# Reading a nanobody interface, swap by swap

The target is a toxin from a Rhizobiaceae bacterium, or possibly one domain of it. Its site combines a mostly helical surface with neighbouring strands.

Target sequence: MARYRLSRIADQKIESIYEYSILRFGEAQADSYFLGLHDLFELLASNPLMGQEEPELGDGIRRFLYEAHIVFYRPMSDGVLILDLKGVRQR

Starting nanobody: QVQLVESGGGLVQPGGSLRLSCVDSRSIFILSTKNWYRQAPGKERELVAALSVRGTTDYADSVKGRFTISRDNAKNTVYLQMRDLKPEDTAVYYCNLEPLEEDAPDPWGQGTQVTVSS

This is the structural model for those sequences.
């Protein structure tokens, strides 16, 4: 079964974004945002090539926009590795 | 180092109730399936309840209608509400989160003992 995994960087970003989202928008909205993010990660795991190649970062890295964040990931033999998340205003 | 901690067990009479808690402060809690297992003396560990990220629940046939799994994502806590307890429910209860991190640590805590006796 295809699955997604998180890098240490992605893990730390997810924690920070969730904490911020609770404080700013409340638990219900934060949970909803992260449910959608989970669904995207599963979709990427099942369709590893659907994101746009990011050649300037190299090594098969791809990106996909989800709401306020850009998800960076790499295809793996049985899914994807989520490498990082960046806010859309963060370059 | 953050660790998985189960609590809420104890000695209870048949027909009684207990609520187990499990705290896991790892950041992956919100994105992980939450599970409760139990292990009675001389038996293999068995899945009791699971709660998916989307909120879908699954229960062992032996506990359906009596046990309820739930969570509080903001507190990194998963619960097992046990009602109408029976002697057959006597076991050490463990929670875990399905691993998502590369090189994730061992998912098991020390567990919490539930003893149901007349």
């Amino acid at each position: 079964m295809a699955r997604y995994r998180l890098s240490r960087i992605a893990d730390q970003k997810i924690e920070s974004i969730y904490e911020y989202s609770i404080l700013r928008f409340g638990e219900a909205q934060a949970d909803s945002y992260f449910l959608g993010l989970h669904d995207l990660f599963e979709l990427l795991a099942s369709n590893p090539l659907m994101g746009q190649e990011e050649p300037e970062l190299g090594d098969g890295i791809r990106r996909f926009l989800y709401e306020a964040h850009i998800v960076f990931y790499r295809p793996m033999s049985d899914g994807v590795l989520i490498l990082d998340l960046k806010g859309v205003r963060q370059r | 180092q953050v660790q998985l901690v189960e609590s809420g067990g104890g000695l209870v009479q048949p027909g009684g109730s207990l609520r187990l808690s499990c705290v896991d402060s790892r950041s992956i809690f919100i994105l992980s399936t939450k599970n409760w297992y139990r292990q009675a003396p001389g038996k293999e560990r068995e899945l009791v309840a699971a709660l998916s990220v989307r909120g879908t629940t699954d229960y062992a046939d032996s506990v359906k209608g009596r046990f309820t799994i739930s969570r509080d994502n903001a507190k990194n806590t998963v619960y097992l509400q046990m009602r109408d307890l029976k002697p057959e429910d006597t076991a050490v209860y463990y929670c875990n989160l399905e691993p998502l991190e590369e090189d994730a640590p061992d998912p098991w805590g020390q567990g919490t003992q539930v003893t149901v006796s007349s």

Numbering is sequential along each chain, not by an antibody scheme. The target's helices present nonpolar and aromatic residues (I14, Y18, F34, L35) among polar and acidic ones (D11, E15, H38, D39, E42), while its strands supply Y4, R5, L6 and L81. The binder meets the helices with its CDR1 and CDR2 loops and reaches the strands with CDR3.

The structures and binding effects here are a model's predictions, presumably sensible guesses, and none has been measured. Each variant is built from and compared with the incumbent, the best binder so far.

## 1. V53->H and E102->M

Together, V53->H and E102->M sharply decrease predicted affinity. Binder V53 originally rests against target H38, and binder E102 against target L81. The variant cannot be placed reliably on the target, and neither swap can be blamed alone.

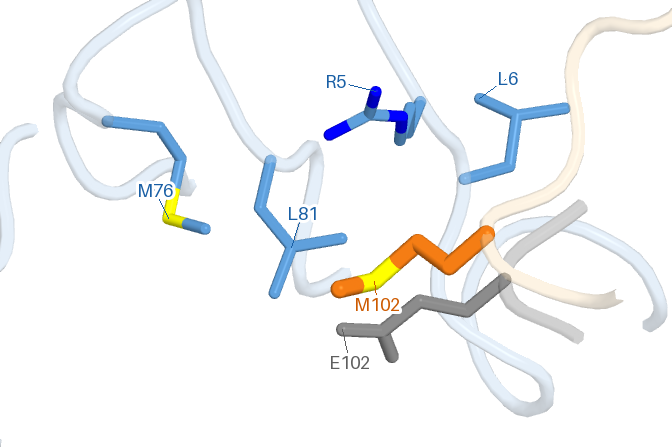
E102->M near target R5, L6 and L81, with the old side chain gray, the new one orange and target residues blue. Dashes in these pictures mark polar contacts in a single prediction; the discussion ignores those that don't recur across predictions.

## 2. L31->N

The predicted effect of L31->N is strongly negative. The leucine, in CDR1, lies against target I14 and H38, whereas asparagine yields no dependable pose. Losing nonpolar contact without settling the new amide among polar partners may be the cost in this background.

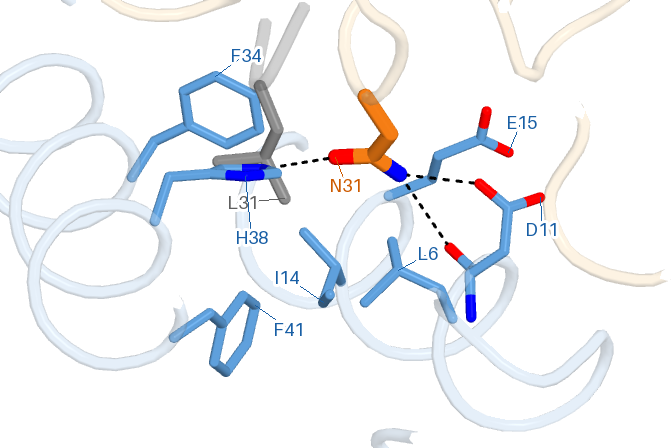
L31->N among target L6, D11, I14, F34 and H38.

## 3. R54->K

R54->K is predicted to be harmless, but offers no clear gain and is not kept. Lysine preserves this CDR2 position's salt bridge to target D39 and gives up contact with target L35, while binder L31 picks up target F41. The shared positive charge probably matters more than the exact shape.

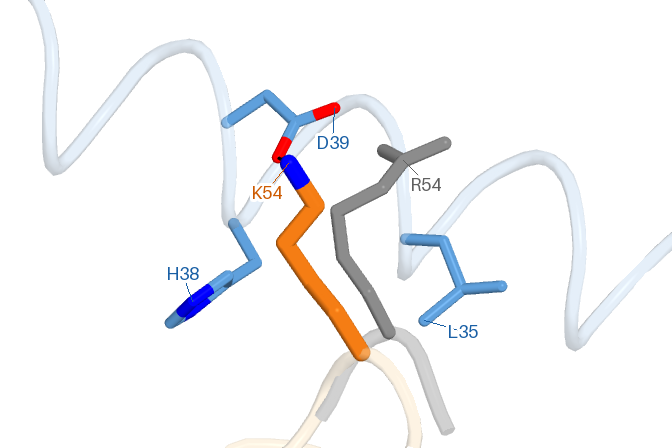
R54->K beside target L35, H38 and D39.

## 4. L100->S

Predicted affinity decreases with L100->S. The CDR3 leucine leans on target Y4 and forms a backbone hydrogen bond with target L6; with serine, the binder's placement is uncertain. Serine has the same backbone groups, so the missing hydrophobic side chain is the likelier cause.

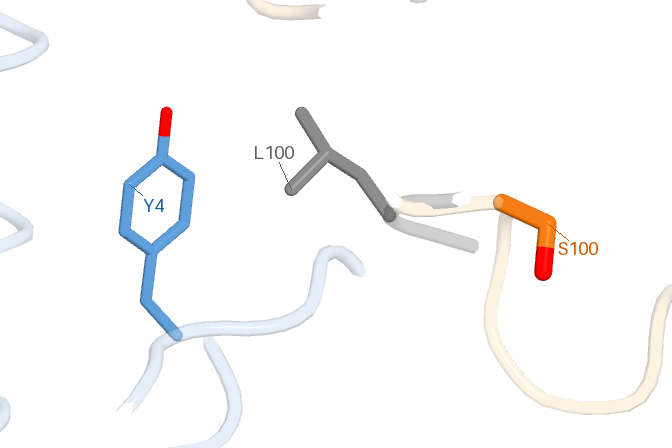
L100->S next to target Y4.

## 5. E102->V

E102->V increases predicted affinity, and this variant becomes the incumbent. Valine keeps glutamate's contact with target L81, adds contact with target R5, and hydrogen-bonds backbone to backbone with target L6. Binder E101 also gains a salt bridge to target R8, and binder I30 reaches target D31. Valine is nonpolar and favors extended backbones, which plausibly suits a position alongside a strand.

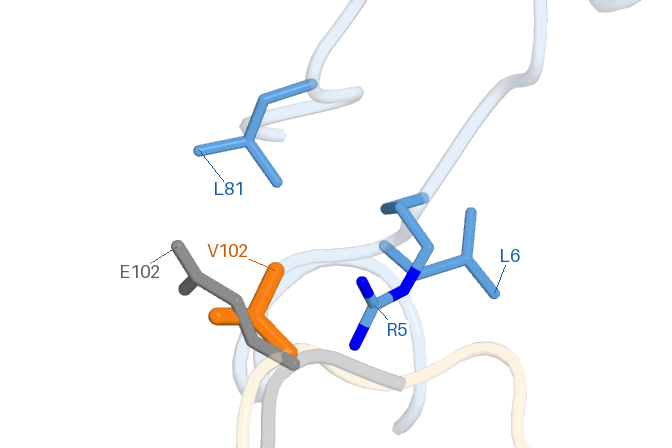
E102->V alongside target R5, L6 and L81.

## 6. I30->R and V102->E

Pairing I30->R with V102->E is predicted to be very harmful. In the incumbent, binder I30 sits against target Y18, D31 and F34, but the variant has no trustworthy pose. A charged arginine may fit this partly aromatic patch poorly, although the simultaneous loss of valine obscures its share.

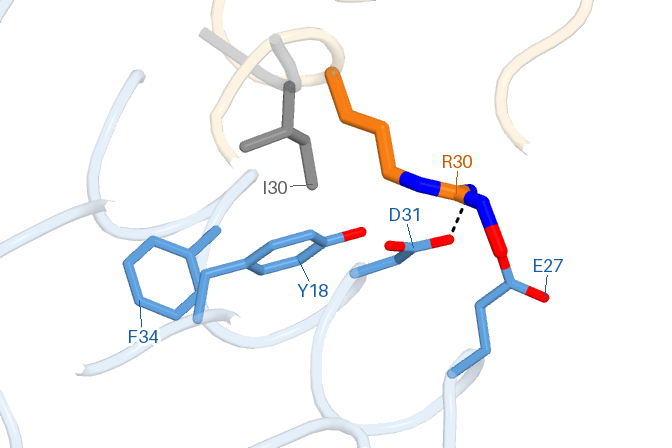
I30->R near target Y18, E27, D31 and F34.

## 7. D103->G

D103->G leaves predicted affinity about the same, so the incumbent stays. The aspartate only grazes target R5, and glycine makes no lasting contact. This CDR3 position appears peripheral.

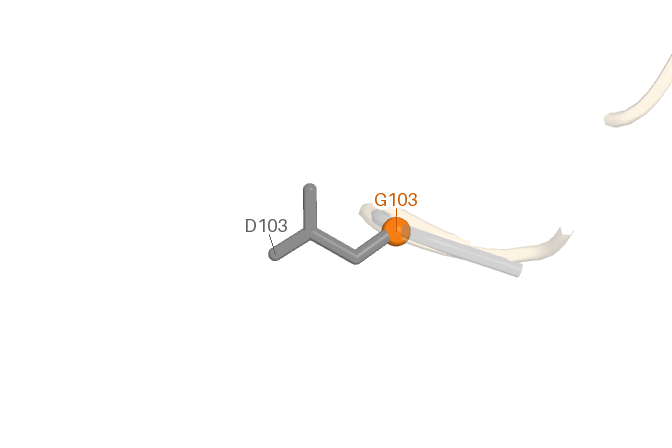
D103->G, with no target residue near enough to draw.

## 8. L31->F and V102->E

With L31->F and V102->E, predicted affinity decreases steeply. The incumbent's L31 touches target I14 and H38, but the new complex is too uncertain to show what phenylalanine does. Its rigid ring may fit poorly, and the return to glutamate probably adds its own cost.

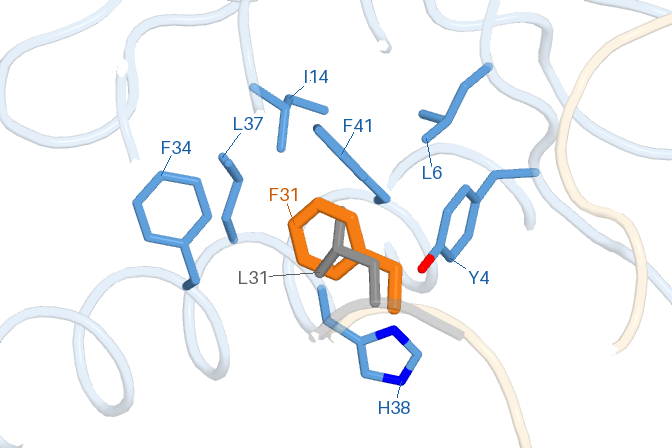
L31->F amid target I14, F34, H38 and F41.

## 9. L31->I and V102->E

L31->I with V102->E also has a strongly negative predicted effect. No reliable arrangement replaces the incumbent's contacts with the target's helices and strands. Isoleucine matches leucine in size but branches closer to the backbone, so shape could matter; the accompanying swap prevents a clean conclusion.

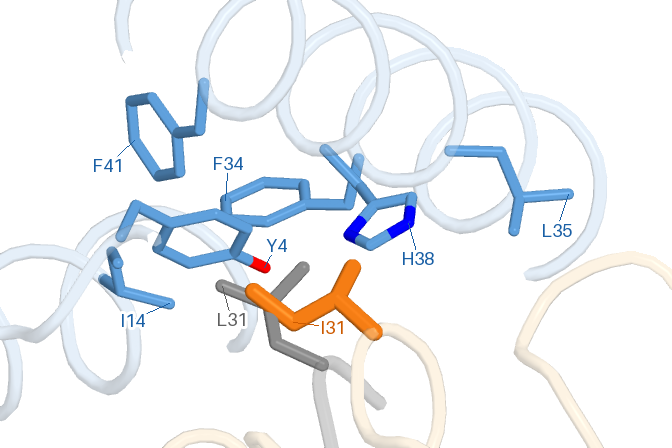
L31->I near target I14, F34, L35 and H38.

## 10. L31->N and E101->I

The combination of L31->N and E101->I is predicted to be helpful, and both join V102 in the new incumbent. Where leucine lay against target I14 and H38, binder N31 touches target L6 and hydrogen-bonds to target D11 and H38. Binder I101 gives up the salt bridge to target R8 but retains a backbone hydrogen bond to target R5, and it rests against target D11 without glutamate's charge repulsion.

Elsewhere, binder I30 trades target D31 for E15, binder V53 gains target F34, and binder R54 gains target H38.

Recall that L31->N alone was very harmful in the predictions for variant 2. Perhaps removing nearby negative charge lets asparagine pair with target D11. V102 also distinguishes the two backgrounds, however, and the credit cannot be divided.

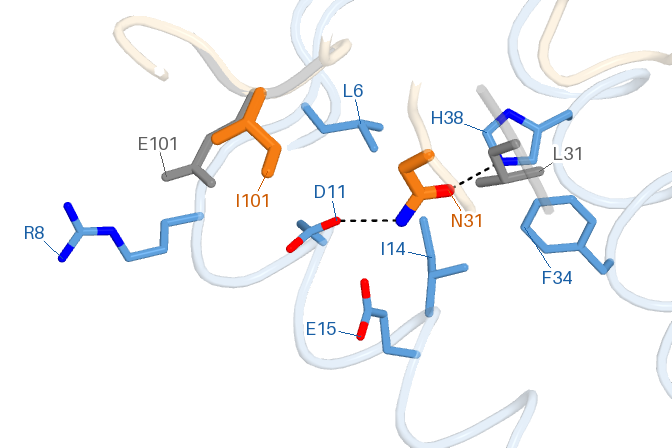
L31->N and E101->I with target L6, R8, D11 and H38.

## 11. N31->I and I101->E

Predicted affinity decreases greatly after N31->I and I101->E. Binder I31 lies against target I14, F34 and H38, but cannot make asparagine's side-chain hydrogen bonds. Binder E101 recovers its salt bridge to target R8 along with its proximity to the like-charged target D11. Lost hydrogen bonds and renewed repulsion may both contribute.

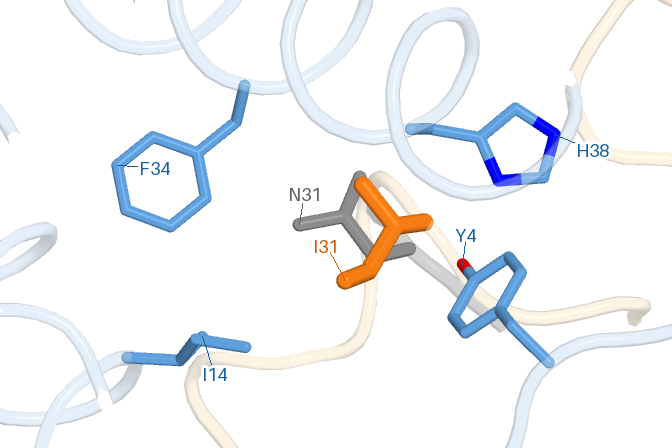
N31->I near target I14, F34 and H38, with the old binder laid onto the new pose.

## 12. P99->F

The predicted effect of P99->F is negative. Proline merely brushes target R5, and phenylalanine finds no steady partner, although binder I28 gains target E15 and E19 and binder N31 gains target I14. These contacts do not explain the loss; proline may help hold CDR3 in shape.

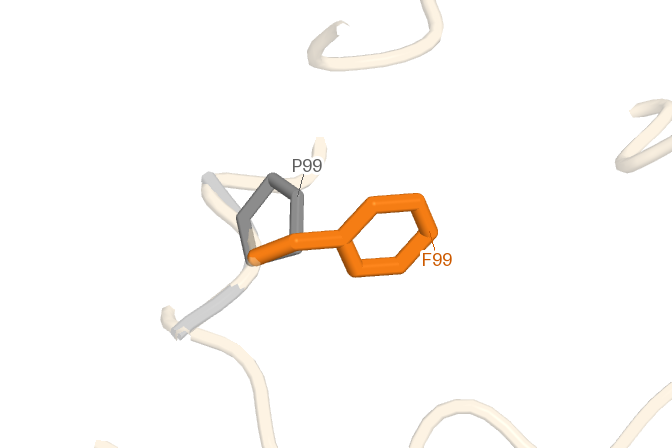
P99->F, with no target residue within drawing distance.

## 13. N31->V

On its own, N31->V is predicted to be very harmful. Valine touches target F34 in place of L6, and the hydrogen bonds to target D11 and H38 vanish. The binder shifts: its R26 forms a salt bridge with target D11, while its I30 and V53 both leave target F34. This single swap suggests that asparagine's polar contacts help position the incumbent.

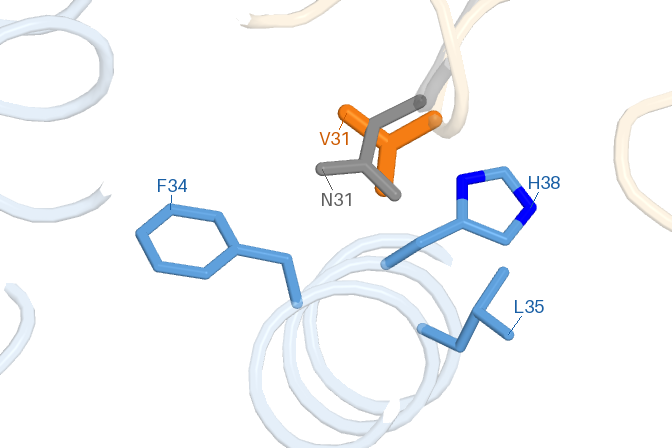
N31->V beside target F34, L35 and H38, with the old binder overlaid on the new pose.

## 14. R54->N and V102->I

R54->N and V102->I together decrease predicted affinity. Binder R54 spans target H38, D39 and E42, with a salt bridge to D39; the shorter, neutral asparagine offers only a hydrogen bond to target E42. Binder I102 keeps the backbone bond to target L6 but touches target L81 instead of R5. The lost charge is a plausible cause, though it is not isolated.

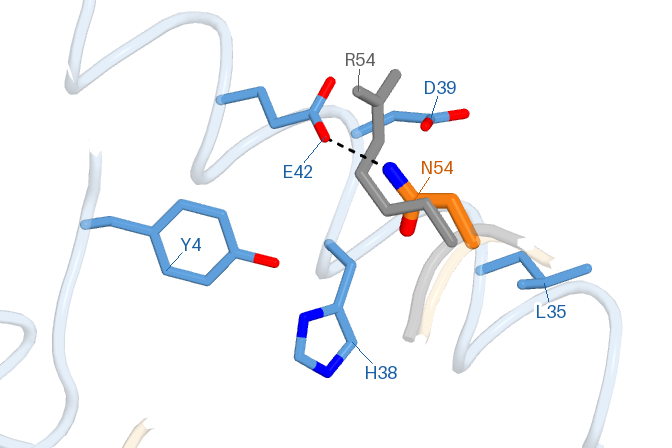
R54->N facing target H38, D39 and E42.

## 15. I28->H and I30->W

For I28->H with I30->W, the predicted effect is heavily negative. Binder position 28 stays marginal, skimming target D11 instead of E15. Binder W30 retains isoleucine's contacts with target E15, Y18 and F34 and adds target E19. The contacts do not account for the drop, a reminder that touching more of the target need not mean fitting it better.

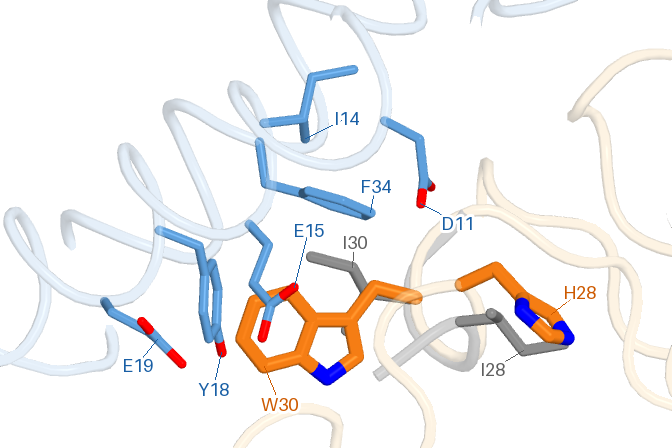
I28->H and I30->W near target D11, E15, Y18, E19 and F34.

## 16. R54->Y

R54->Y is predicted to be harmful. Tyrosine still lies against target H38 and D39 and hydrogen-bonds to the backbone of H38, but the salt bridge and the contact with target E42 disappear. Binder A74 also loses target E27. Read alongside the harmless lysine, this suggests that the acidic patch prefers a positive partner.

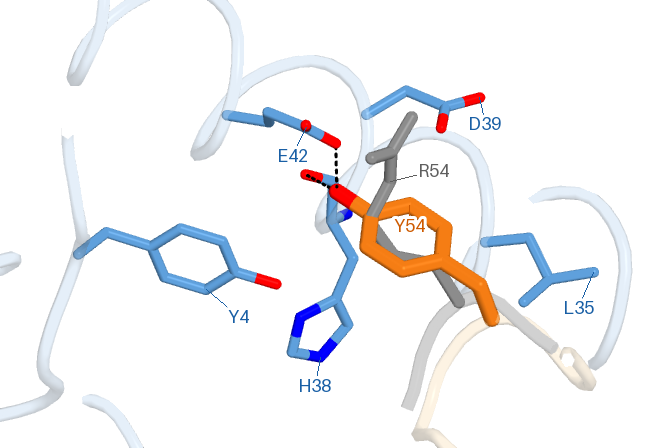
R54->Y beside target L35, H38, D39 and E42.

## 17. N31->L and V102->E

Restoring starting residues through N31->L and V102->E sharply decreases predicted affinity. Leucine loses the hydrogen bonds to target D11 and H38 and hardly reaches target F34. The binder moves, and its I30, V53 and R54 lose contact with target E15, F34 and H38, respectively. Binder E102 trades target R5 for L81 but keeps the backbone bond to target L6, so that bond is not unique to valine. Both reversals may contribute.

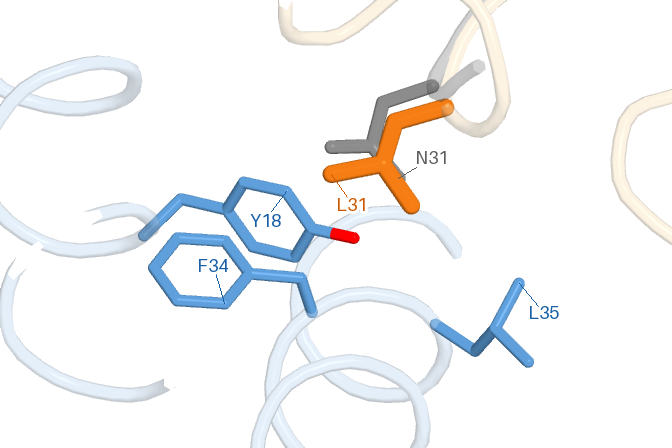
N31->L near target Y18, F34 and L35, with the old binder superposed on the new pose.

## The resulting design

Variant 10 is the best overall, carrying L31->N, E101->I and E102->V. Its predicted affinity is far above that of the start, and its interface is modelled with moderate confidence.

Final sequence: QVQLVESGGGLVQPGGSLRLSCVDSRSIFINSTKNWYRQAPGKERELVAALSVRGTTDYADSVKGRFTISRDNAKNTVYLQMRDLKPEDTAVYYCNLEPLIVDAPDPWGQGTQVTVSS

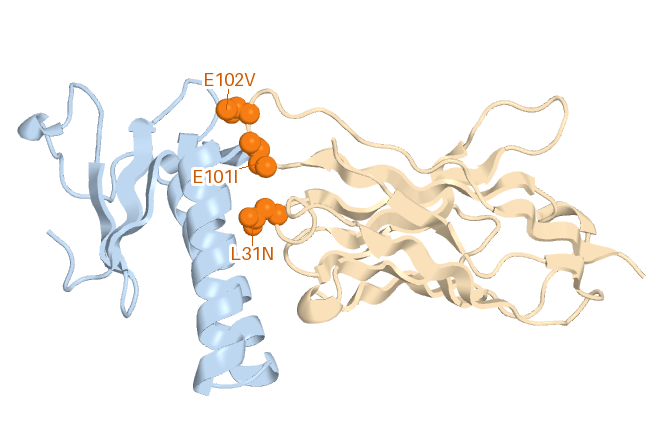
The whole final complex, with the target pale blue, the binder pale orange and side chains that differ from the start as orange spheres.

## What this target wants from a binder

Along the target's strands, the predictions favor a nonpolar CDR3 stretch held by backbone hydrogen bonds to target L6. Binder L100 covers target Y4, and binder V102, preferred over glutamate, lies against target R5. An uncharged I101 beside target D11 belongs to the best combination, though it is never tested alone.

On the helices, they favor a compact hydrophobic residue at binder position 30 against target Y18 and F34, judging from paired swaps, and a positive charge at binder position 54 opposite target D39. Binder V53 adds contact with target F34 and H38. At binder position 31 they favor asparagine, linking target D11 and H38, but that preference is seen only with I101 and V102 present.

The predictions argue against returning acidic residues to binder positions 101 and 102, putting serine at 100, replacing P99 with phenylalanine, neutralizing 54, or enlarging 28 and 30 together. Once the polar contacts of binder N31 are in place, they favor keeping them over any of the hydrophobic replacements tried.